# Designing a nanobody against a cold shock domain-containing protein

The target was a cold shock domain-containing protein from an Acidimicrobiales bacterium.

Target sequence (possibly one domain of the protein): MAGGTGRVEVWHPDEGWGVIVADGAPGPIWAHLSVIEGSSYRPLDVDDLVDVEWEPASQDDFDLRATWVRPTTPRPEERAP

Starting nanobody (both chains numbered sequentially): QVQLQESGGGLVQAGGSLRLSCTYSGQTELIKWMGWFRQAPGKERETVATIKFKDDSTQYADAVKGRFTISRDNAKDTVYLEMNSLKPEDTAVYYCASRLYGSRSPNELNWGQGTQVTVSS

This is the structural model for those sequences.
């Protein structure tokens, strides 16, 4: 199981997918909204920081697919300890 | 998005050499491959050379094999085209282009503005 910290580099909200670049990943990671922790209601935006786990895959032009994504970019309401 | 800027074009005598440079910036970790293309007056734009960022593997048009070399320097965010033994038929506008991960269109490329290379006999 491979994972690390990353940043959302592309997000297509109308199609529900995007691209994450992560520390330790050998290339860009294809990510679908369905693997975002906390439900499909939590959108990603470009430049969001994430924890991400990924697996090898033959997904379109990508070699890696996300299996789990947790946004870590602070929001004002989410910064409380 | 990735921004591309070519430089190094000019006028050169047949048999001479030039090195073109293409600096890239922006979302550079999304680059799948980059290449040089050229368009001579009255002709279609054609691929000259490509380099894949994953493994640095290269491909060349037959017309330039043995004379041109594509390379890159990640420390300078630059791709080069070393052009040797230039011929008048190499005269063209040379374009740098990149293919990115995450595009909606599978054939979409990002293009530079182009640089003129003129080879006089």
């Amino acid at each position: 199981m491979a994972g690390g910290t990353g940043r959302v580099e592309v997000w297509h909200p109308d199609e529900g997918w995007g691209v994450i670049v992560a520390d330790g990943a050998p290339g860009p990671i294809w990510a679908h909204l369905s693997v975002i922790e906390g439900s499909s209601y939590r959108p990603l935006d470009v430049d969001d920081l994430v924890d991400v786990e990924w697996e090898p895959a033959s997904q379109d032009d990508f070699d890696l697919r996300a299996t789990w994504v947790r946004p870590t970019t602070p929001r004002p309401e989410e910064r409380a300890p | 998005q990735v921004q591309l800027q070519e430089s190094g074009g000019g006028l050169v005598q047949a048999g001479g050499s030039l090195r073109l440079s293409c600096t890239y910036s922006g979302q550079t970790e999304l680059i799948k491959w980059m290449g040089w293309f050229r368009q001579a007056p009255g002709k279609e734009r054609e691929t000259v050379a490509t380099i894949k960022f994953k493994d640095d593997s290269t491909q060349y048009a037959d017309a330039v094999k043995g004379r041109f070399t594509i390379s890159r320097d990640n420390a300078k965010d630059t791709v080069y085209l070393e052009m040797n033994s230039l011929k008048p038929e190499d005269t063209a506008v040379y374009y740098c282009a990149s293919r990115l991960y995450g595009s909606r269109s599978p054939n979409e490329l990002n293009w530079g503005q182009g640089t003129q290379v003129t080879v006089s006999s």

Every structure and every effect on binding described here was computed, not measured.

## 1. Position 30

The first variant changed L to Y at position 30, in the binder's CDR1, where the leucine lay against target E9 and P28. Predicted affinity was much lower, and the starting design remained the working design. The variant could not be placed reliably on the target, so its contacts were unknown. A rigid ring with a hydroxyl may have been too much for the space that leucine occupied.

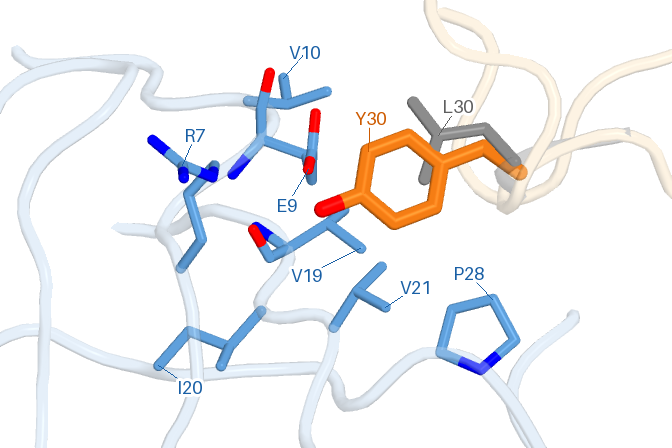
L to Y at position 30, overlaid on the earlier pose near target E9, V19 and P28, with the old side chain gray, the new one orange and target residues blue. In every panel, a dashed line is a polar contact in that particular model; a bond that most other predictions lack is treated as absent in the text.

## 2. Position 29

Next came E to A at position 29 of CDR1, where the glutamate rested against target V21. This raised predicted affinity, and the variant became the working design. A29 still touched V21. A methyl group is a more natural neighbor for valine than a carboxylate, and shedding a negative charge probably also helped on a target this acidic.

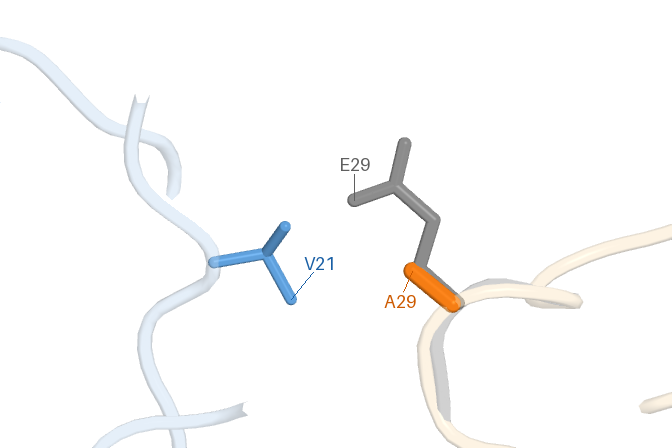
E to A at position 29, beside target V21.

## 3. Position 30

This variant changed L to F at position 30. With A29 in place, the leucine touched target V19 as well as E9 and P28. Predicted affinity fell steeply, and leucine stayed.

F30 met E9, V10 and V19 but not P28, and the binder shifted on the target. Binder Y101 gained a hydrogen bond to target D63, and the backbone of binder G102 gained one to D61. However, binder Q27 lost its hydrogen bonds to E9, and binder K54 its salt bridge to D63. The ring apparently fitted only by displacing the binder, at a cost the new bonds did not repay.

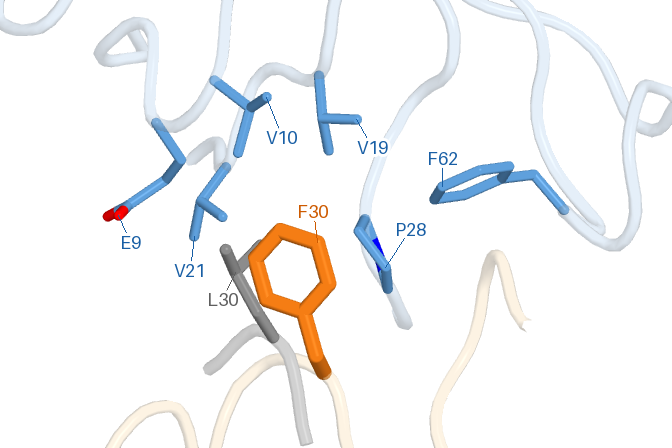
L to F at position 30, among target E9, V10, V19 and P28.

## 4. Position 27

In CDR1, Q was changed to N at position 27. The glutamine hydrogen-bonded to both the side chain and the backbone of target E9. The variant had lower predicted affinity and was set aside. N27 kept the side-chain bond but not the backbone one, and binder L30 lost touch with target P28. Asparagine offers the same amide on an arm one carbon shorter, so reach was the likely problem.

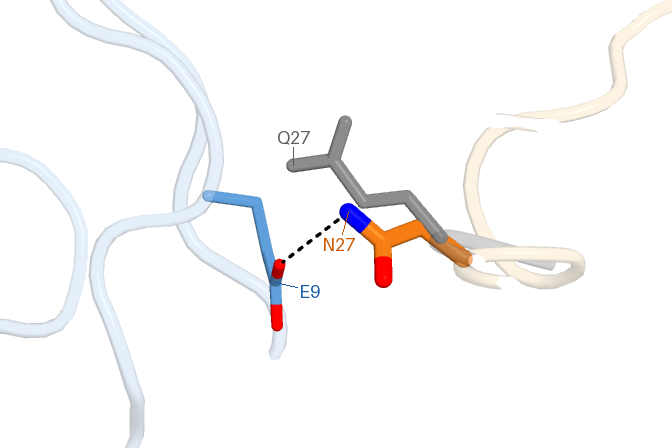
Q to N at position 27, beside target E9.

## 5. Positions 30 and 102

Two changes came together: L to W at position 30, and G to S at position 102 in CDR3. The leucine sat against target E9, V19 and P28, while the glycine's backbone hydrogen-bonded to target H12. Predicted affinity was far lower, and neither change was kept.

No dependable model of the complex emerged. Tryptophan would fit the pattern of rings faring poorly at position 30, but serine's own effect could not be separated out.

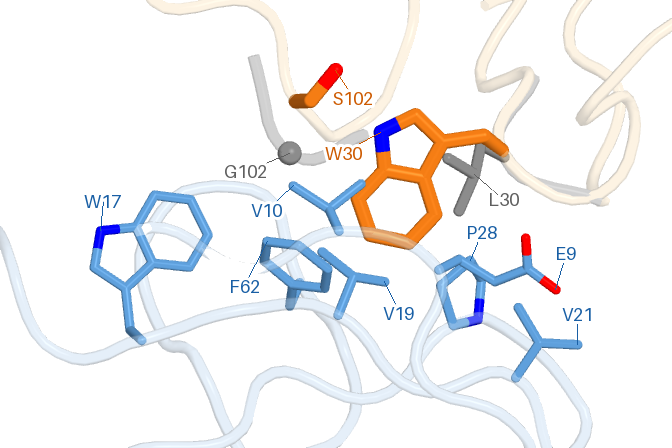
L to W at position 30 and G to S at position 102, overlaid on the earlier pose near target E9, W17, V19 and P28.

## 6. Position 30

The leucine against target E9, V19 and P28 was then replaced by a side chain of similar size, with L to N at position 30. The result was a large drop in predicted affinity, so the working design stood. Again the binder's placement was uncertain. Bulk could hardly explain this loss, which suggested that the site also needed a nonpolar surface.

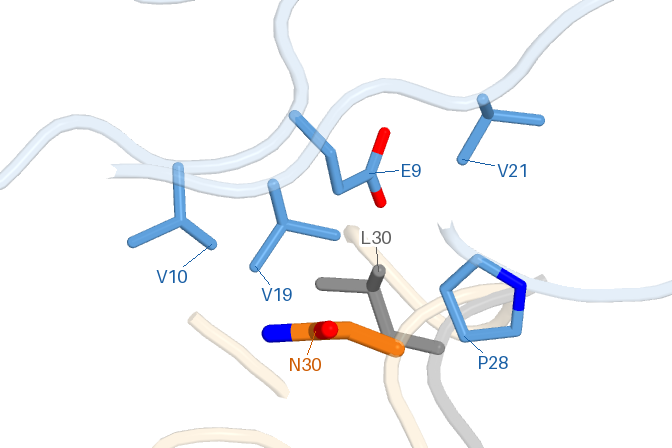
L to N at position 30, near target E9, V19 and P28.

## 7. Positions 103 and 104

In CDR3, S to N at position 103 was paired with R to K at position 104. The serine only grazed target W17. The arginine lay against target H12, hydrogen-bonded to it, and formed salt bridges with D14 and E15. Predicted affinity was higher, and both changes entered the working design.

N103 was just as marginal against W17. K104 kept the D14 salt bridge and rested against H12 and E15, without the H12 hydrogen bond or the E15 salt bridge. The contacts did not explain the gain, and neither change could be credited alone.

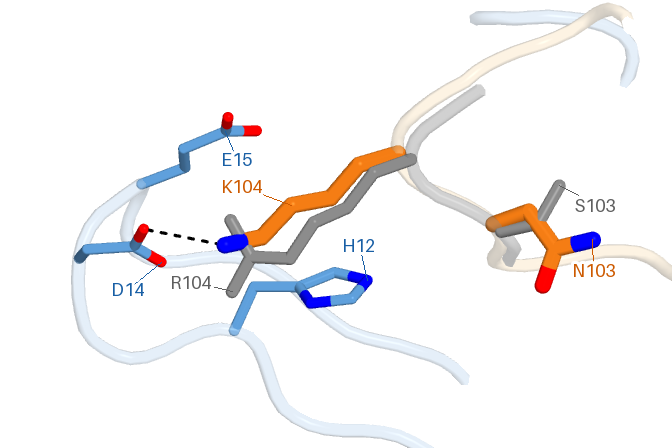
S to N at position 103 and R to K at position 104, with target H12, D14 and E15.

## 8. Positions 30 and 101

This variant combined L to I at position 30 with Y to H at position 101 in CDR3. In the working design, the leucine touched target E9 and P28, and the tyrosine lay against P28 and F62. The pair gave much lower predicted affinity and was dropped.

I30 touched only E9, and binder K104 lost contact with target E15. H101 still met P28 and F62, although its smaller, more polar ring may have covered them less well. This variant alone could not show which change was responsible.

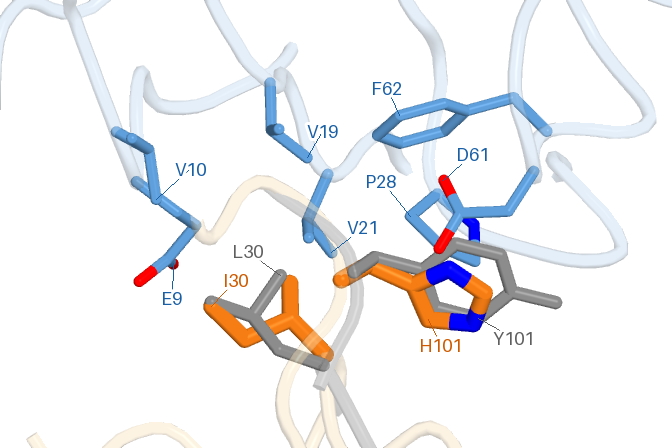
L to I at position 30 and Y to H at position 101, near target E9, P28 and F62.

## 9. Position 103

The next change was N to Y at position 103, where the asparagine just brushed target W17. Predicted affinity went down, and asparagine was retained. Y103 settled against target V10, so a new contact accompanied a poorer prediction. The contacts gave no clear reason, though a bulky ring may have suited this part of the loop less well than a small polar group.

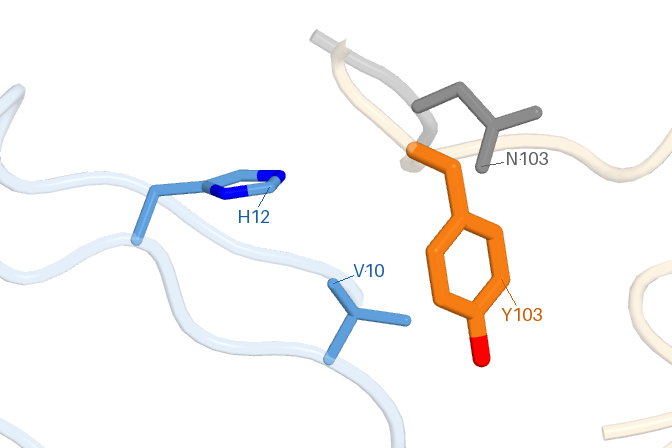
N to Y at position 103, with target V10 and H12.

## 10. Positions 32 and 101

Here K to N at position 32 in CDR1 accompanied Y to I at position 101. The lysine formed a salt bridge with target D61, and the tyrosine rested on P28 and F62. Predicted affinity came out far lower, leaving the working design as it was.

N32, short and neutral, scarcely reached D61. I101 touched P28, D61 and F62, but had no flat aromatic face to offer them. Losing the charge pair, the ring or both could have accounted for the drop.

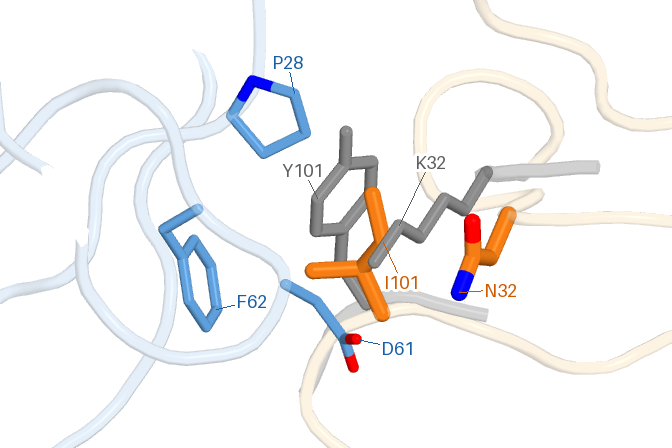
K to N at position 32 and Y to I at position 101, with target P28, D61 and F62.

## 11. Position 104

This variant changed K to T at position 104. The lysine lay along target H12 and E15 and paired its charge with D14. A sharp fall in predicted affinity followed, and lysine stayed.

T104 made no lasting contact with the target, and the binder moved. Hydrogen bonds from binder Q27 to target E9 and from the binder G102 backbone to H12 were lost, as was the salt bridge from binder K54 to D63. Such distant losses suggested that the residue at 104 helped hold the whole binder in position.

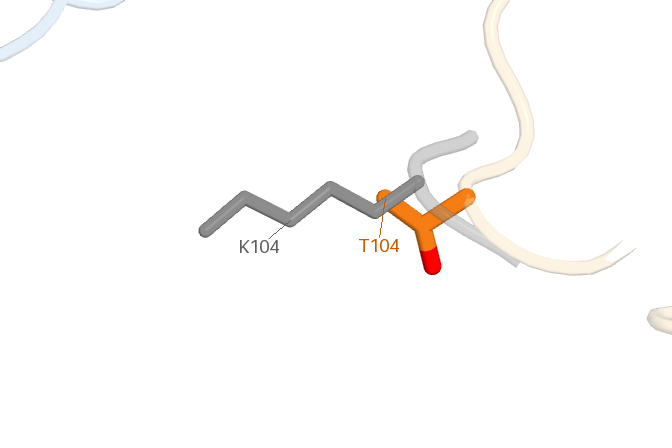
K to T at position 104, with the old binder overlaid on the new pose and no target residue near enough to draw.

## 12. Position 30

L to I at position 30 was now made alone, replacing the leucine against target E9 and P28. Predicted affinity rose, and this became the working design. I30 touched the same residues. Isoleucine keeps leucine's size and nonpolar character but branches closer to the backbone, which may have given a snugger fit.

Variant 8 differed from this design only by H101, so its large predicted loss could now be traced to replacing the tyrosine.

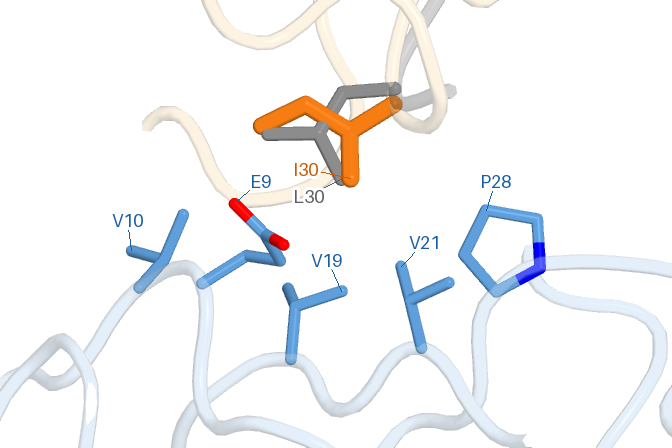
L to I at position 30, near target E9, V19 and P28.

## 13. Positions 30 and 101

This variant paired I to L at position 30 with Y to L at position 101. The isoleucine touched target E9 and P28, and the tyrosine P28 and F62. Predicted affinity was much lower, and both changes were discarded.

L30 kept the same partners, while L101 met P28, D61 and F62. Restoring leucine at 30 presumably gave back the previous gain, but the size of the drop implicated position 101 too. An aliphatic chain seemed a poor substitute for a ring against proline and phenylalanine.

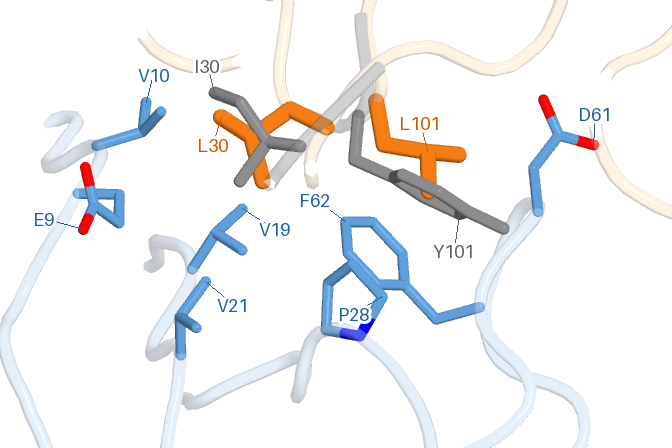
I to L at position 30 and Y to L at position 101, near target E9, P28 and F62.

## 14. Position 30

The isoleucine against target E9 and P28 was exchanged next, with I to Q at position 30. This lowered predicted affinity greatly, and isoleucine remained. The variant had no trustworthy placement on the target. As with asparagine, the likely cost was putting an amide, which prefers water or hydrogen-bond partners, into a largely nonpolar contact.

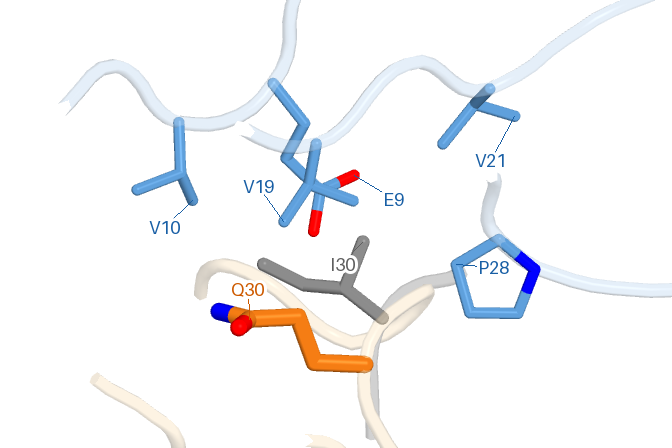
I to Q at position 30, near target E9, V19 and P28.

## 15. Position 101

Y was changed to W at position 101, where the tyrosine lay against target P28 and F62. Predicted affinity was lower, so tyrosine was kept. W101 held both contacts and added D61, but binder I30 lost its contact with P28. Positions 30 and 101 shared that proline, and the larger ring may have crowded its neighbor off. The loss was milder than with histidine, consistent with a preference for a broad, mostly nonpolar ring.

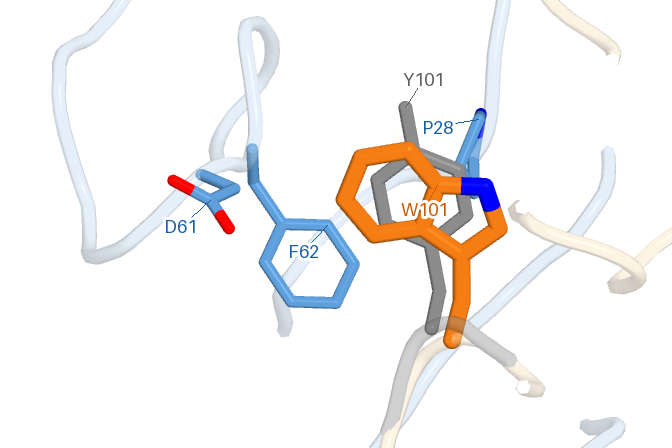
Y to W at position 101, with target P28, D61 and F62.

## 16. Position 104

This variant changed K to P at position 104, replacing the lysine that touched target H12 and E15 and formed a salt bridge with D14. Predicted affinity declined, and the change was not adopted. P104 still rested against H12 but lost D14 and E15, as one would expect of a short, uncharged residue. Keeping H12 may explain why proline cost less than threonine.

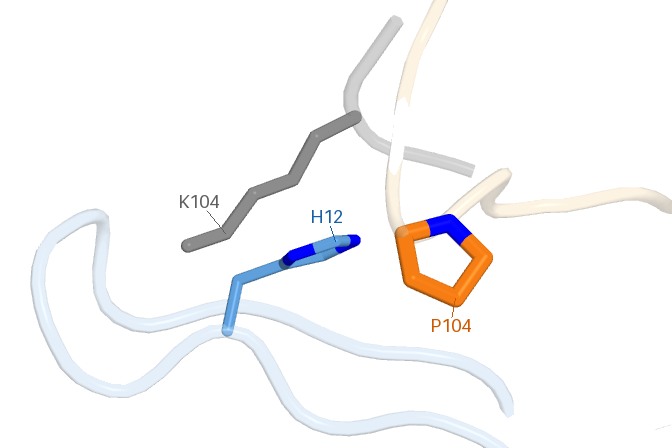
K to P at position 104, with the old binder overlaid on the new pose beside target H12.

## The final design and what the target favors

The best design was variant 12: QVQLQESGGGLVQAGGSLRLSCTYSGQTAIIKWMGWFRQAPGKERETVATIKFKDDSTQYADAVKGRFTISRDNAKDTVYLEMNSLKPEDTAVYYCASRLYGNKSPNELNWGQGTQVTVSS

It carried E to A at position 29, L to I at position 30, S to N at position 103 and R to K at position 104. Its predicted affinity was much higher than that of the starting design, and its modelled interface was moderately confident.

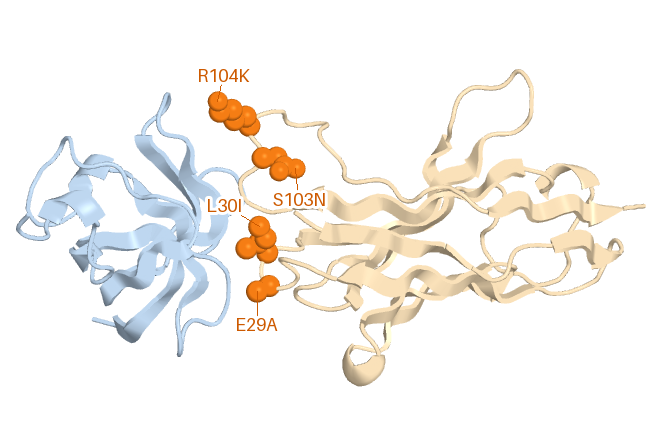
The final complex, with the target pale blue, the binder pale orange and the side chains that differ from the start as orange spheres.

The predictions favored a closely fitted nonpolar contact around target P28. Binder position 30, against E9 and P28, needed a medium-sized aliphatic side chain, with isoleucine ahead of leucine. Position 101, against P28 and F62, did best as tyrosine. Nearby, alanine was preferred to glutamate at 29 against V21, and glutamine at 27 had the length to hydrogen-bond to both the side chain and backbone of E9.

Around this patch, binder lysines met the target's acidic loops: K104 with D14, K32 with D61 and K54 with D63. The case for a long, positive side chain was clearest at 104, where it also lay against H12. K32 and G102, whose backbone bonded to H12, were changed only alongside other residues, and K54 was never changed, so their importance was less certain.

The predictions argued against aromatic rings or amides at 30, a shorter amide at 27, smaller or bulkier replacements for tyrosine at 101, tyrosine at 103, and short, uncharged residues at 104.